User: The target is UPF0434 protein HY748_11395.

Target sequence: MDPELLKILACPVCKTPVEYHEAESVLACAKCRRRYAVKDDIPNMLPEEASRESPPRGDEHRGG

Starting minibinder: GEAVKRIIKLVANYVEKLAERAEEEGDETLALSFRNPDDNDLYVVIEVYYDDGEITYEIRAERREDGEYIDRAASAKTAEEFIELLAEALLQ

Backbone model:
Amino acid sequence: MDPELLKILACPVCKTPVEYHEAESVLACAKCRRRYAVKDDIPNMLPEEASRESPPRGDEHRGG
Amino acid sequence: GEAVKRIIKLVANYVEKLAERAEEEGDETLALSFRNPDDNDLYVVIEVYYDDGEITYEIRAERREDGEYIDRAASAKTAEEFIELLAEALLQ
Repeated sequence: MDPELLKILACPVCKTPVEYHEAESVLACAKCRRRYAVKDDIPNMLPEEASRESPPRGDEHRGG
Repeated sequence: GEAVKRIIKLVANYVEKLAERAEEEGDETLALSFRNPDDNDLYVVIEVYYDDGEITYEIRAERREDGEYIDRAASAKTAEEFIELLAEALLQ
């Protein structure tokens, strides 16, 4: 990804800088933990399509 | 300034790629969200979608005032018109 683009990208929800995780091809917001997909070097920063790194509190009790 | 002009070119290039992706995938919305480097209170969200044989570019400029974001939105049907809207949003 172009470093100049990466410098200006911001989480659309939190308005904070995002971190590029190249090995996973995602942009991550450290504040809300949303992960935005990057495909073929093109980000898609839609909040409704973002995944999250983990739940707010790992409180699910189903093991399998 | 000069940084904003460089960003307009950079963003326009990526938006063109988003438009190509949206057309290829059909009925898909793709988005780019960024901060104006010369104005810490100005954020821009661009959405591109392809619907019924037509591409639409939407731009929303959000400015922080008194702890709240005030937004202004516009749309375009061509890349040229969109670039003009982007410049207006960033160079004001």

Expert: All structures and outcomes here are computed predictions, not measurements.

User: Suppose the binder gets L30F/S33A. Is that an upgrade for binding?

Expert: No, it is predicted to be a wash. Phe30 rests against target Asn44 as leucine does. Ala33 loses serine's side-chain hydrogen bond to target Ala10 but keeps the backbone pairing, so the hydroxyl seems dispensable. The starting sequence remains the working design.

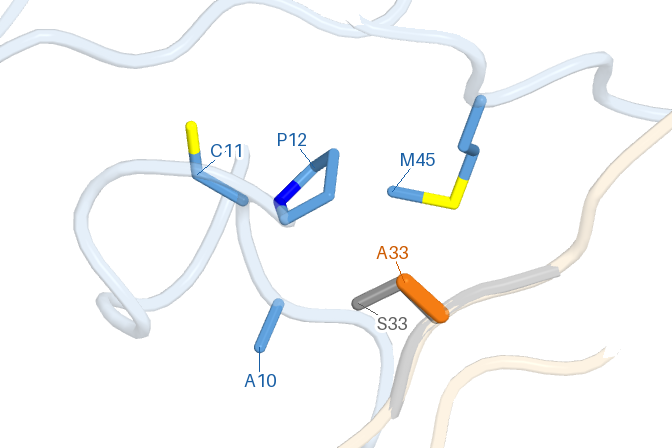
S33A beside target Ala10, Pro12 and Met45, with the old side chain gray, the new one orange and target residues blue. Here and below, any dashes link polar atoms that lie close in one sampled model; the text counts only contacts that most of the models share.

User: How would Y14N/K17M change the interaction?

Expert: It likely wouldn't change predicted binding. In the first helix, Asn14 gives up tyrosine's hydrogen bond to the target's Asp2 backbone and its packing with Leu5 and Pro43. Met17 still meets target Ile42. A new salt bridge from binder Glu28 to target Lys39 may compensate.

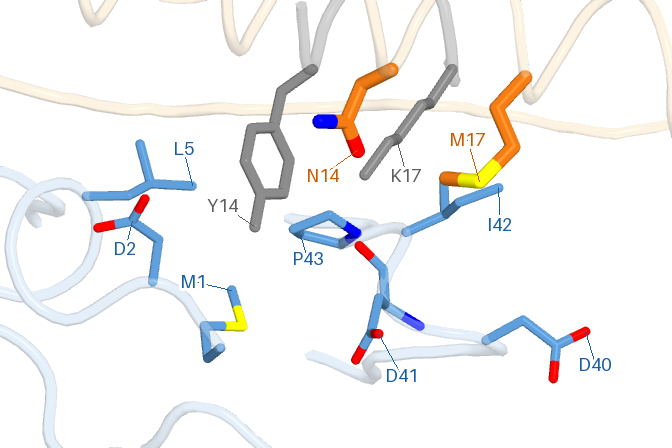
Y14N/K17M near target Asp2, Leu5, Ile42 and Pro43.

User: Does L32V/E62D reduce the binder's hold?

Expert: Yes, the predicted hold is reduced. On the first strand, Val32 only grazes target Leu9, which leucine packs against. On the third, Asp62 loses the salt bridge to target Lys15. Both side chains probably fall short, though either could cause the decline.

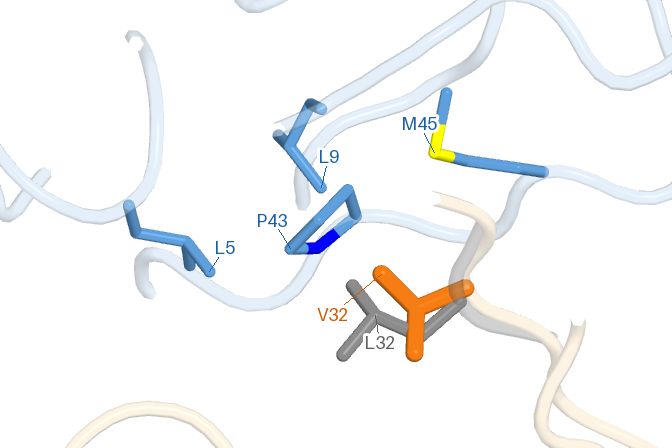
L32V among target Leu5, Leu9, Pro43 and Met45.

User: Would swapping in V11A/P37K be an upgrade?

Expert: No, a predicted downgrade. The binder's loop loses the contact between Pro37 and target Ile8. Helix position 11 has no lasting target contact either way, so any cost there may arise within the binder's fold.

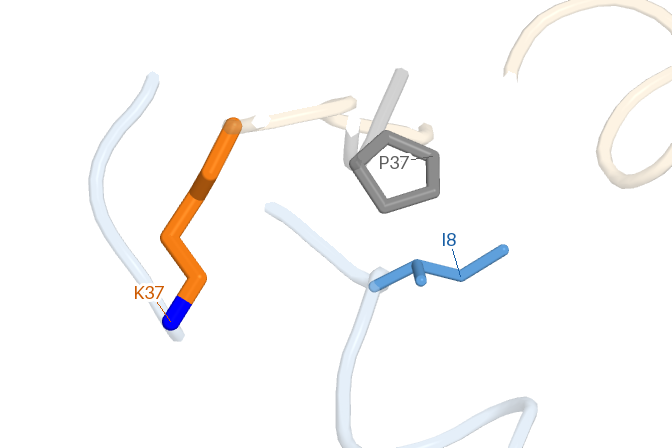
P37K beside target Ile8.

User: What would T29H/L32F do to the interaction?

Expert: Predicted binding stays about level. His29 keeps threonine's contact with target Leu46, while Phe32 retains target Leu9 and adds Met45. Position 32 seems to tolerate a larger hydrophobic group.

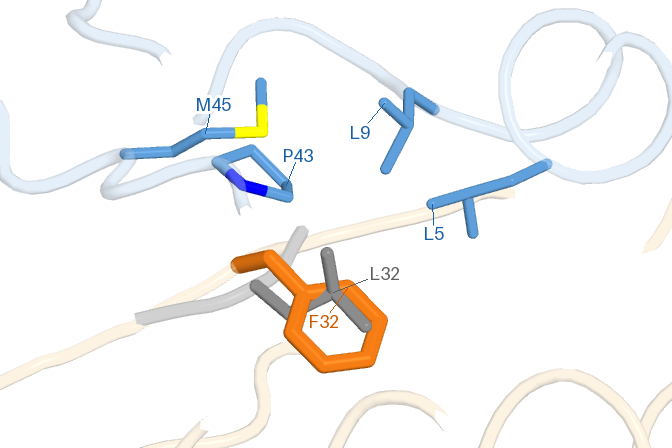
L32F among target Leu5, Leu9, Pro43 and Met45.

User: Does R6Y/F34V loosen the hold?

Expert: No, the modelled hold is essentially unaffected. Tyr6, on the helix, forfeits a salt bridge to target Glu4. Val34, on the first strand, keeps target Ile8 but loses Leu9. Neither lost contact looks essential.

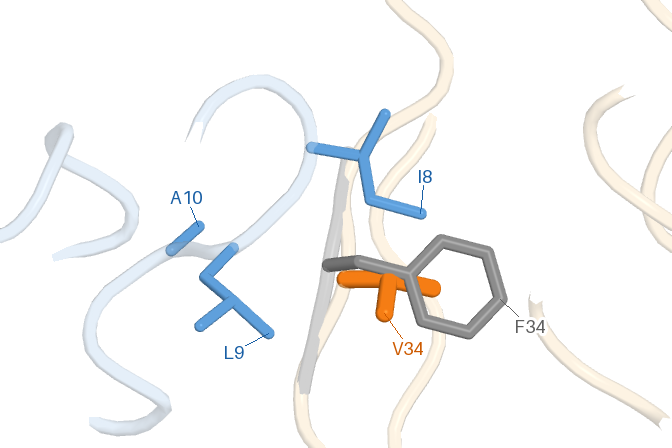
F34V near target Ile8, Leu9 and Ala10.

User: Suppose E25D/E47A goes in. Is that an upgrade?

Expert: No, more of a wash in the prediction. The shorter Asp25 drops the helix's salt bridge to target Lys39, apparently at little cost. On the second strand, Ala47 removes only a glancing contact with target Leu46.

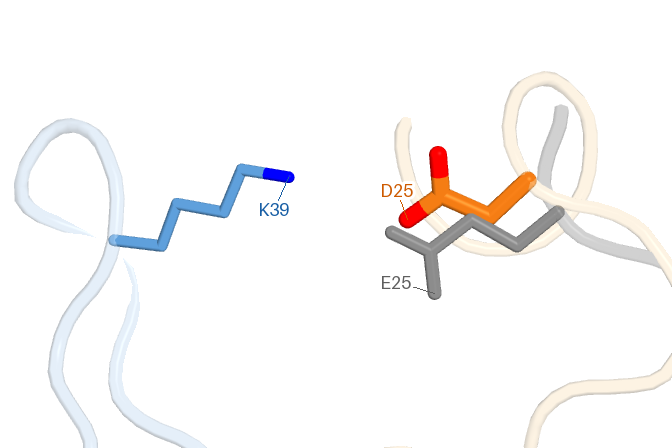
E25D beside target Lys39.

User: How would L30E/E62W affect binding?

Expert: Little change is expected. Glu30 stays against target Asn44 and adds a hydrogen bond to it. Trp62 trades the salt bridge with target Lys15 for packing, which suggests that lysine's long chain can accept either kind of partner.

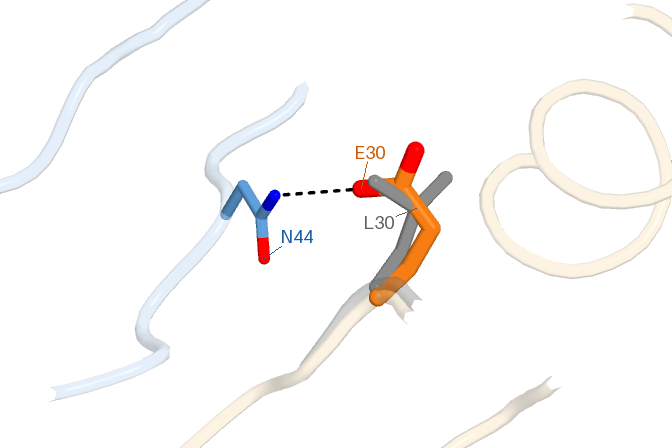
L30E beside target Asn44.

User: Does S33A/Y43F weaken the hold?

Expert: No, the predicted hold becomes firmer, and this mutant becomes the working design. On the second strand, Phe43 loses tyrosine's hydrogen bond to the target's Lys15 backbone, but extends its packing from Ala10 and Lys15 to Cys11 and Pro12. Binder Arg35 now bonds to that backbone instead. Ala33 again keeps its backbone pairing. Since S33A is neutral alongside L30F, a nonpolar ring at 43 suiting this loop is the likelier explanation, though it isn't tested alone.

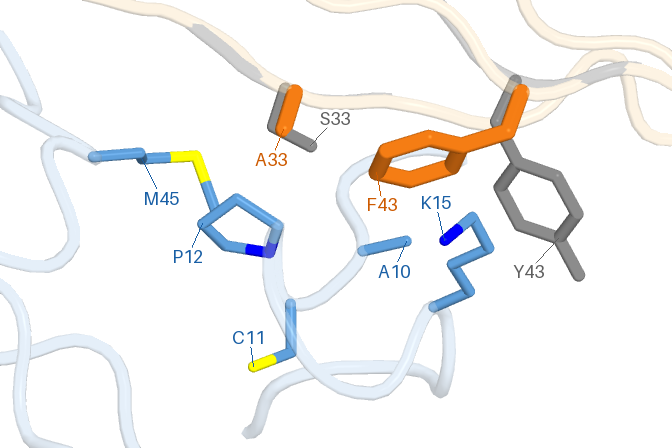
S33A/Y43F against target Ala10, Cys11, Pro12, Lys15 and Met45.

User: Would R6Y/E47M be an upgrade?

Expert: No, a computed wash. Tyr6 leans on target Glu4, which arginine only brushes in this working design, and Met47 loses a faint contact with target Leu46. Neither shift seems to matter much.

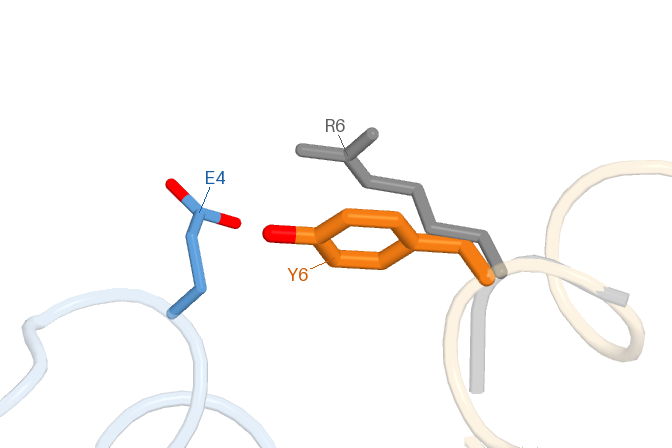
R6Y beside target Glu4.

User: How would A31Y/R35D change the interaction?

Expert: It is predicted to weaken it. Tyr31 reaches more of the target than alanine, including Pro12 and Pro47, but its strand neighbors Thr29 and Leu30 lose their packing. In the loop, Asp35 keeps the backbone bond to target Ile8 while losing arginine's contacts with Ala10 and the Lys15 backbone. The ring may disturb the strand, or arginine's reach may be missed.

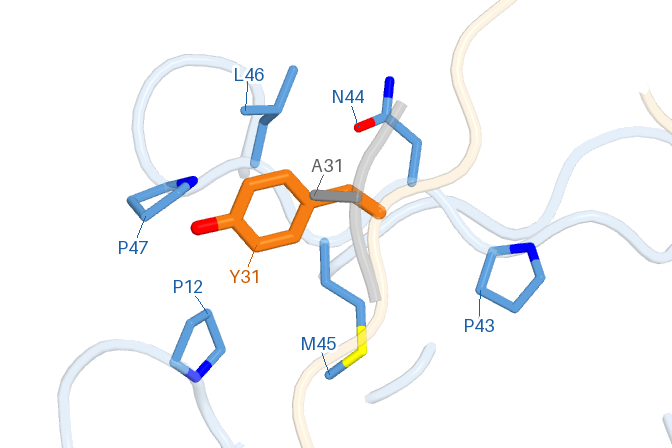
A31Y near target Pro12 and Pro43 through Pro47.

User: Does L30W/A31E reduce the hold?

Expert: No, the modelled hold tightens, and both replacements join the working design. Where leucine meets only target Asn44, the broad Trp30 ring also covers Ile42 and Pro43. Glu31 preserves alanine's backbone bonds to target Asn44 and Met45. Binder Tyr14 also moves its hydrogen bond from the target's Asp2 backbone to that of Pro43. A better fit around this loop may explain the gain, but neither replacement can be credited alone.

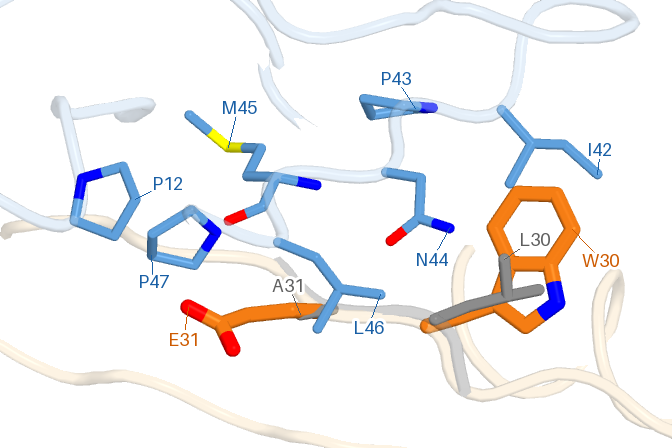
L30W/A31E near target Pro12 and Ile42 through Pro47.

User: Suppose R21Q/W30H is swapped in. Is that an upgrade?

Expert: No, a large predicted downgrade. On the helix, Gln21 loses the salt bridge to target Asp40, though it gains contacts with Ile42 and the Lys39 backbone. The smaller His30 keeps only target Asn44, and binder Tyr14 loses its bond to target Pro43. Giving up both charge and ring surface along one loop plausibly explains the drop.

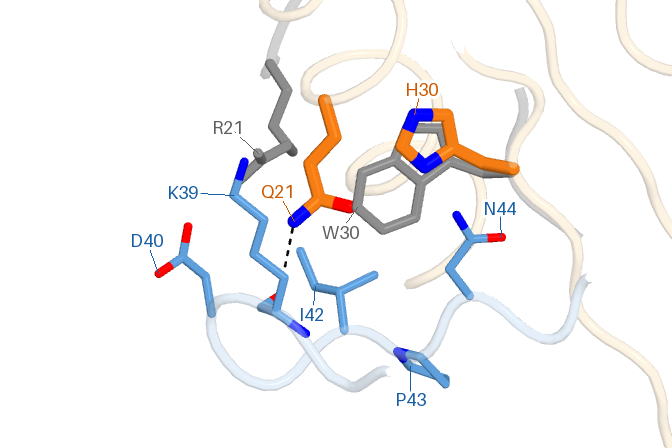
R21Q/W30H near target Lys39, Asp40, Ile42, Pro43 and Asn44.

User: What would Y14H/L18Q do to binding?

Expert: It is expected to weaken it. His14 leaves target Ile42 and Pro43 for Asp2 and Leu5. One helical turn along, Gln18 exchanges leucine's packing against target Ile42 for a hydrogen bond to the Pro43 backbone. Polar groups seem a poor substitute for hydrophobic cover on that isoleucine.

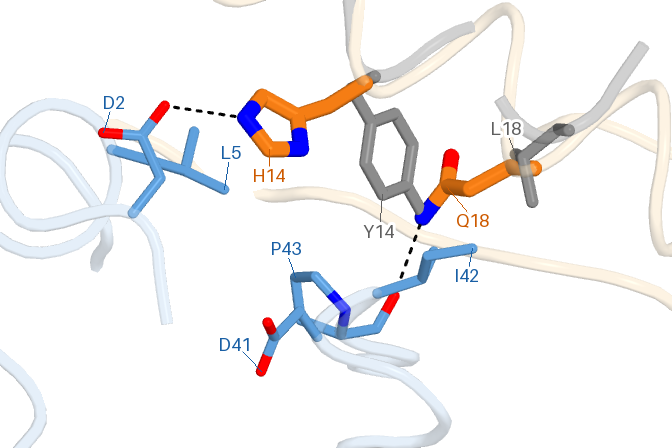
Y14H/L18Q near target Asp2, Leu5, Ile42 and Pro43.

User: Does E28K/E47W loosen the hold?

Expert: No, the predicted hold is firmer, and both replacements carry forward. The contacts don't explain why. On the first strand, position 28 goes from grazing target Lys39 to grazing Asn44, and position 47 still only skims target Leu46. Binder Trp30 even loses target Ile42 and Pro43, although binder Arg21 gains packing with target Asp40. Removing two negative charges near an acidic stretch of the target might help.

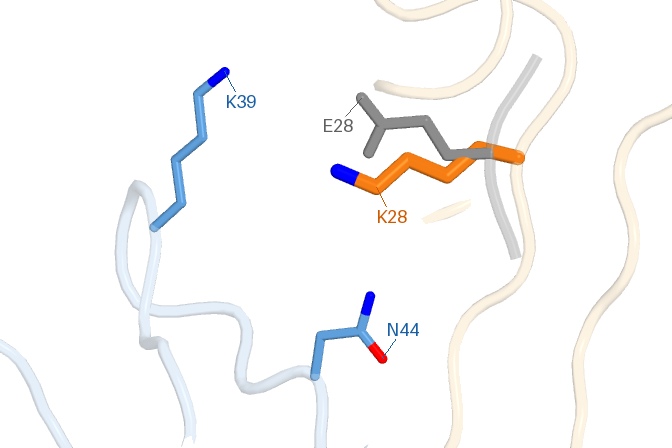
E28K near target Lys39 and Asn44.

User: Would L32R/F34W be an upgrade?

Expert: No, a steep downgrade in the prediction. Arg32 abandons leucine's place against target Leu9 and Pro43 for Ala10 and the Lys15 backbone. Trp34 keeps target Ile8 but loses Leu9, and binder Thr29 and Glu31 lose their backbone bonds to target Asn44. A charge at this hydrophobic site probably unseats the strand, though the bulkier ring may contribute.

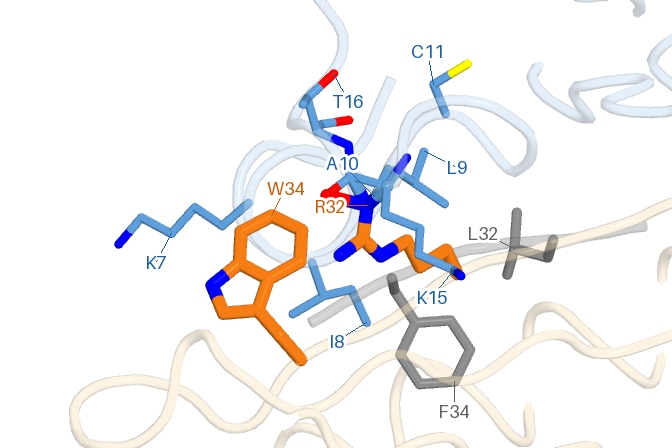
L32R/F34W near target Ile8, Leu9, Ala10 and Lys15, with the old binder overlaid on the new pose.

User: How would L10I/L18Y change the interaction?

Expert: It would weaken modelled binding. On the helix, Ile10 keeps target Glu4 and Leu5 and adds Asp2. Tyr18 retains target Ile42 and bonds to the Pro43 backbone, while binder Tyr14 loses its own bond there. The two tyrosines may compete, but the contacts don't settle the cause.

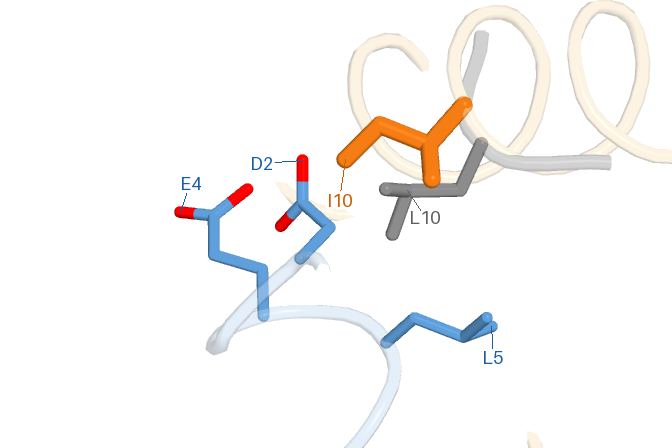
L10I near target Asp2, Glu4 and Leu5, with the old binder overlaid on the new pose.

User: Which design is best overall?

Expert: The one carrying E28K/L30W/A31E/S33A/Y43F/E47W. It is predicted to bind far better than the start, with a confidently modelled interface.

Final sequence: GEAVKRIIKLVANYVEKLAERAEEEGDKTWELAFRNPDDNDLFVVIWVYYDDGEITYEIRAERREDGEYIDRAASAKTAEEFIELLAEALLQ

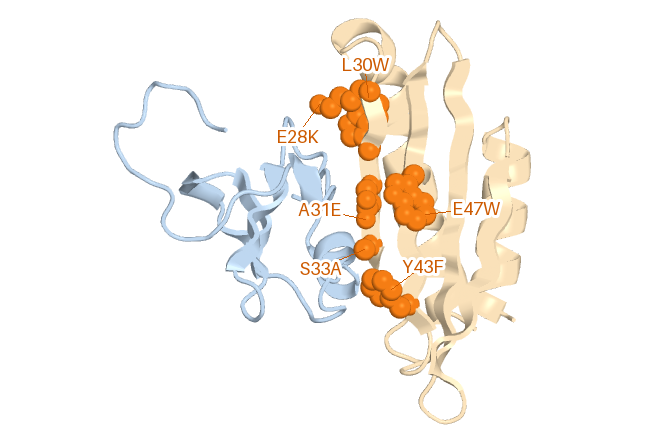
The final complex, with the target pale blue, the binder pale orange and the changed side chains as orange spheres.

User: What does this target want from a binder?

Expert: The predictions favor a strand and adjoining loop whose backbone at positions 31, 33 and 35 pairs with target Met45, Ala10 and Ile8. Along it, they favor tryptophan at 30 against target Asn44, leucine or phenylalanine at 32 against target Leu9, and arginine at 35 reaching the target's Lys15 backbone. Nonpolar Ala33 and Phe43 suit the surface around target Pro12.

On the helix, they favor Tyr14 and Leu18 covering target Ile42, with Arg21 pairing with target Asp40. Position 62 appears to need enough length to reach target Lys15, and binder Lys28 and Trp47 help together for unclear reasons.

The predictions disfavor mutants that shorten or charge position 32, put a polar group at 18, remove Pro37, combine Tyr31 with Asp35, or give up both Arg21 and Trp30. Because the replacements come in pairs, each single-position preference remains an inference.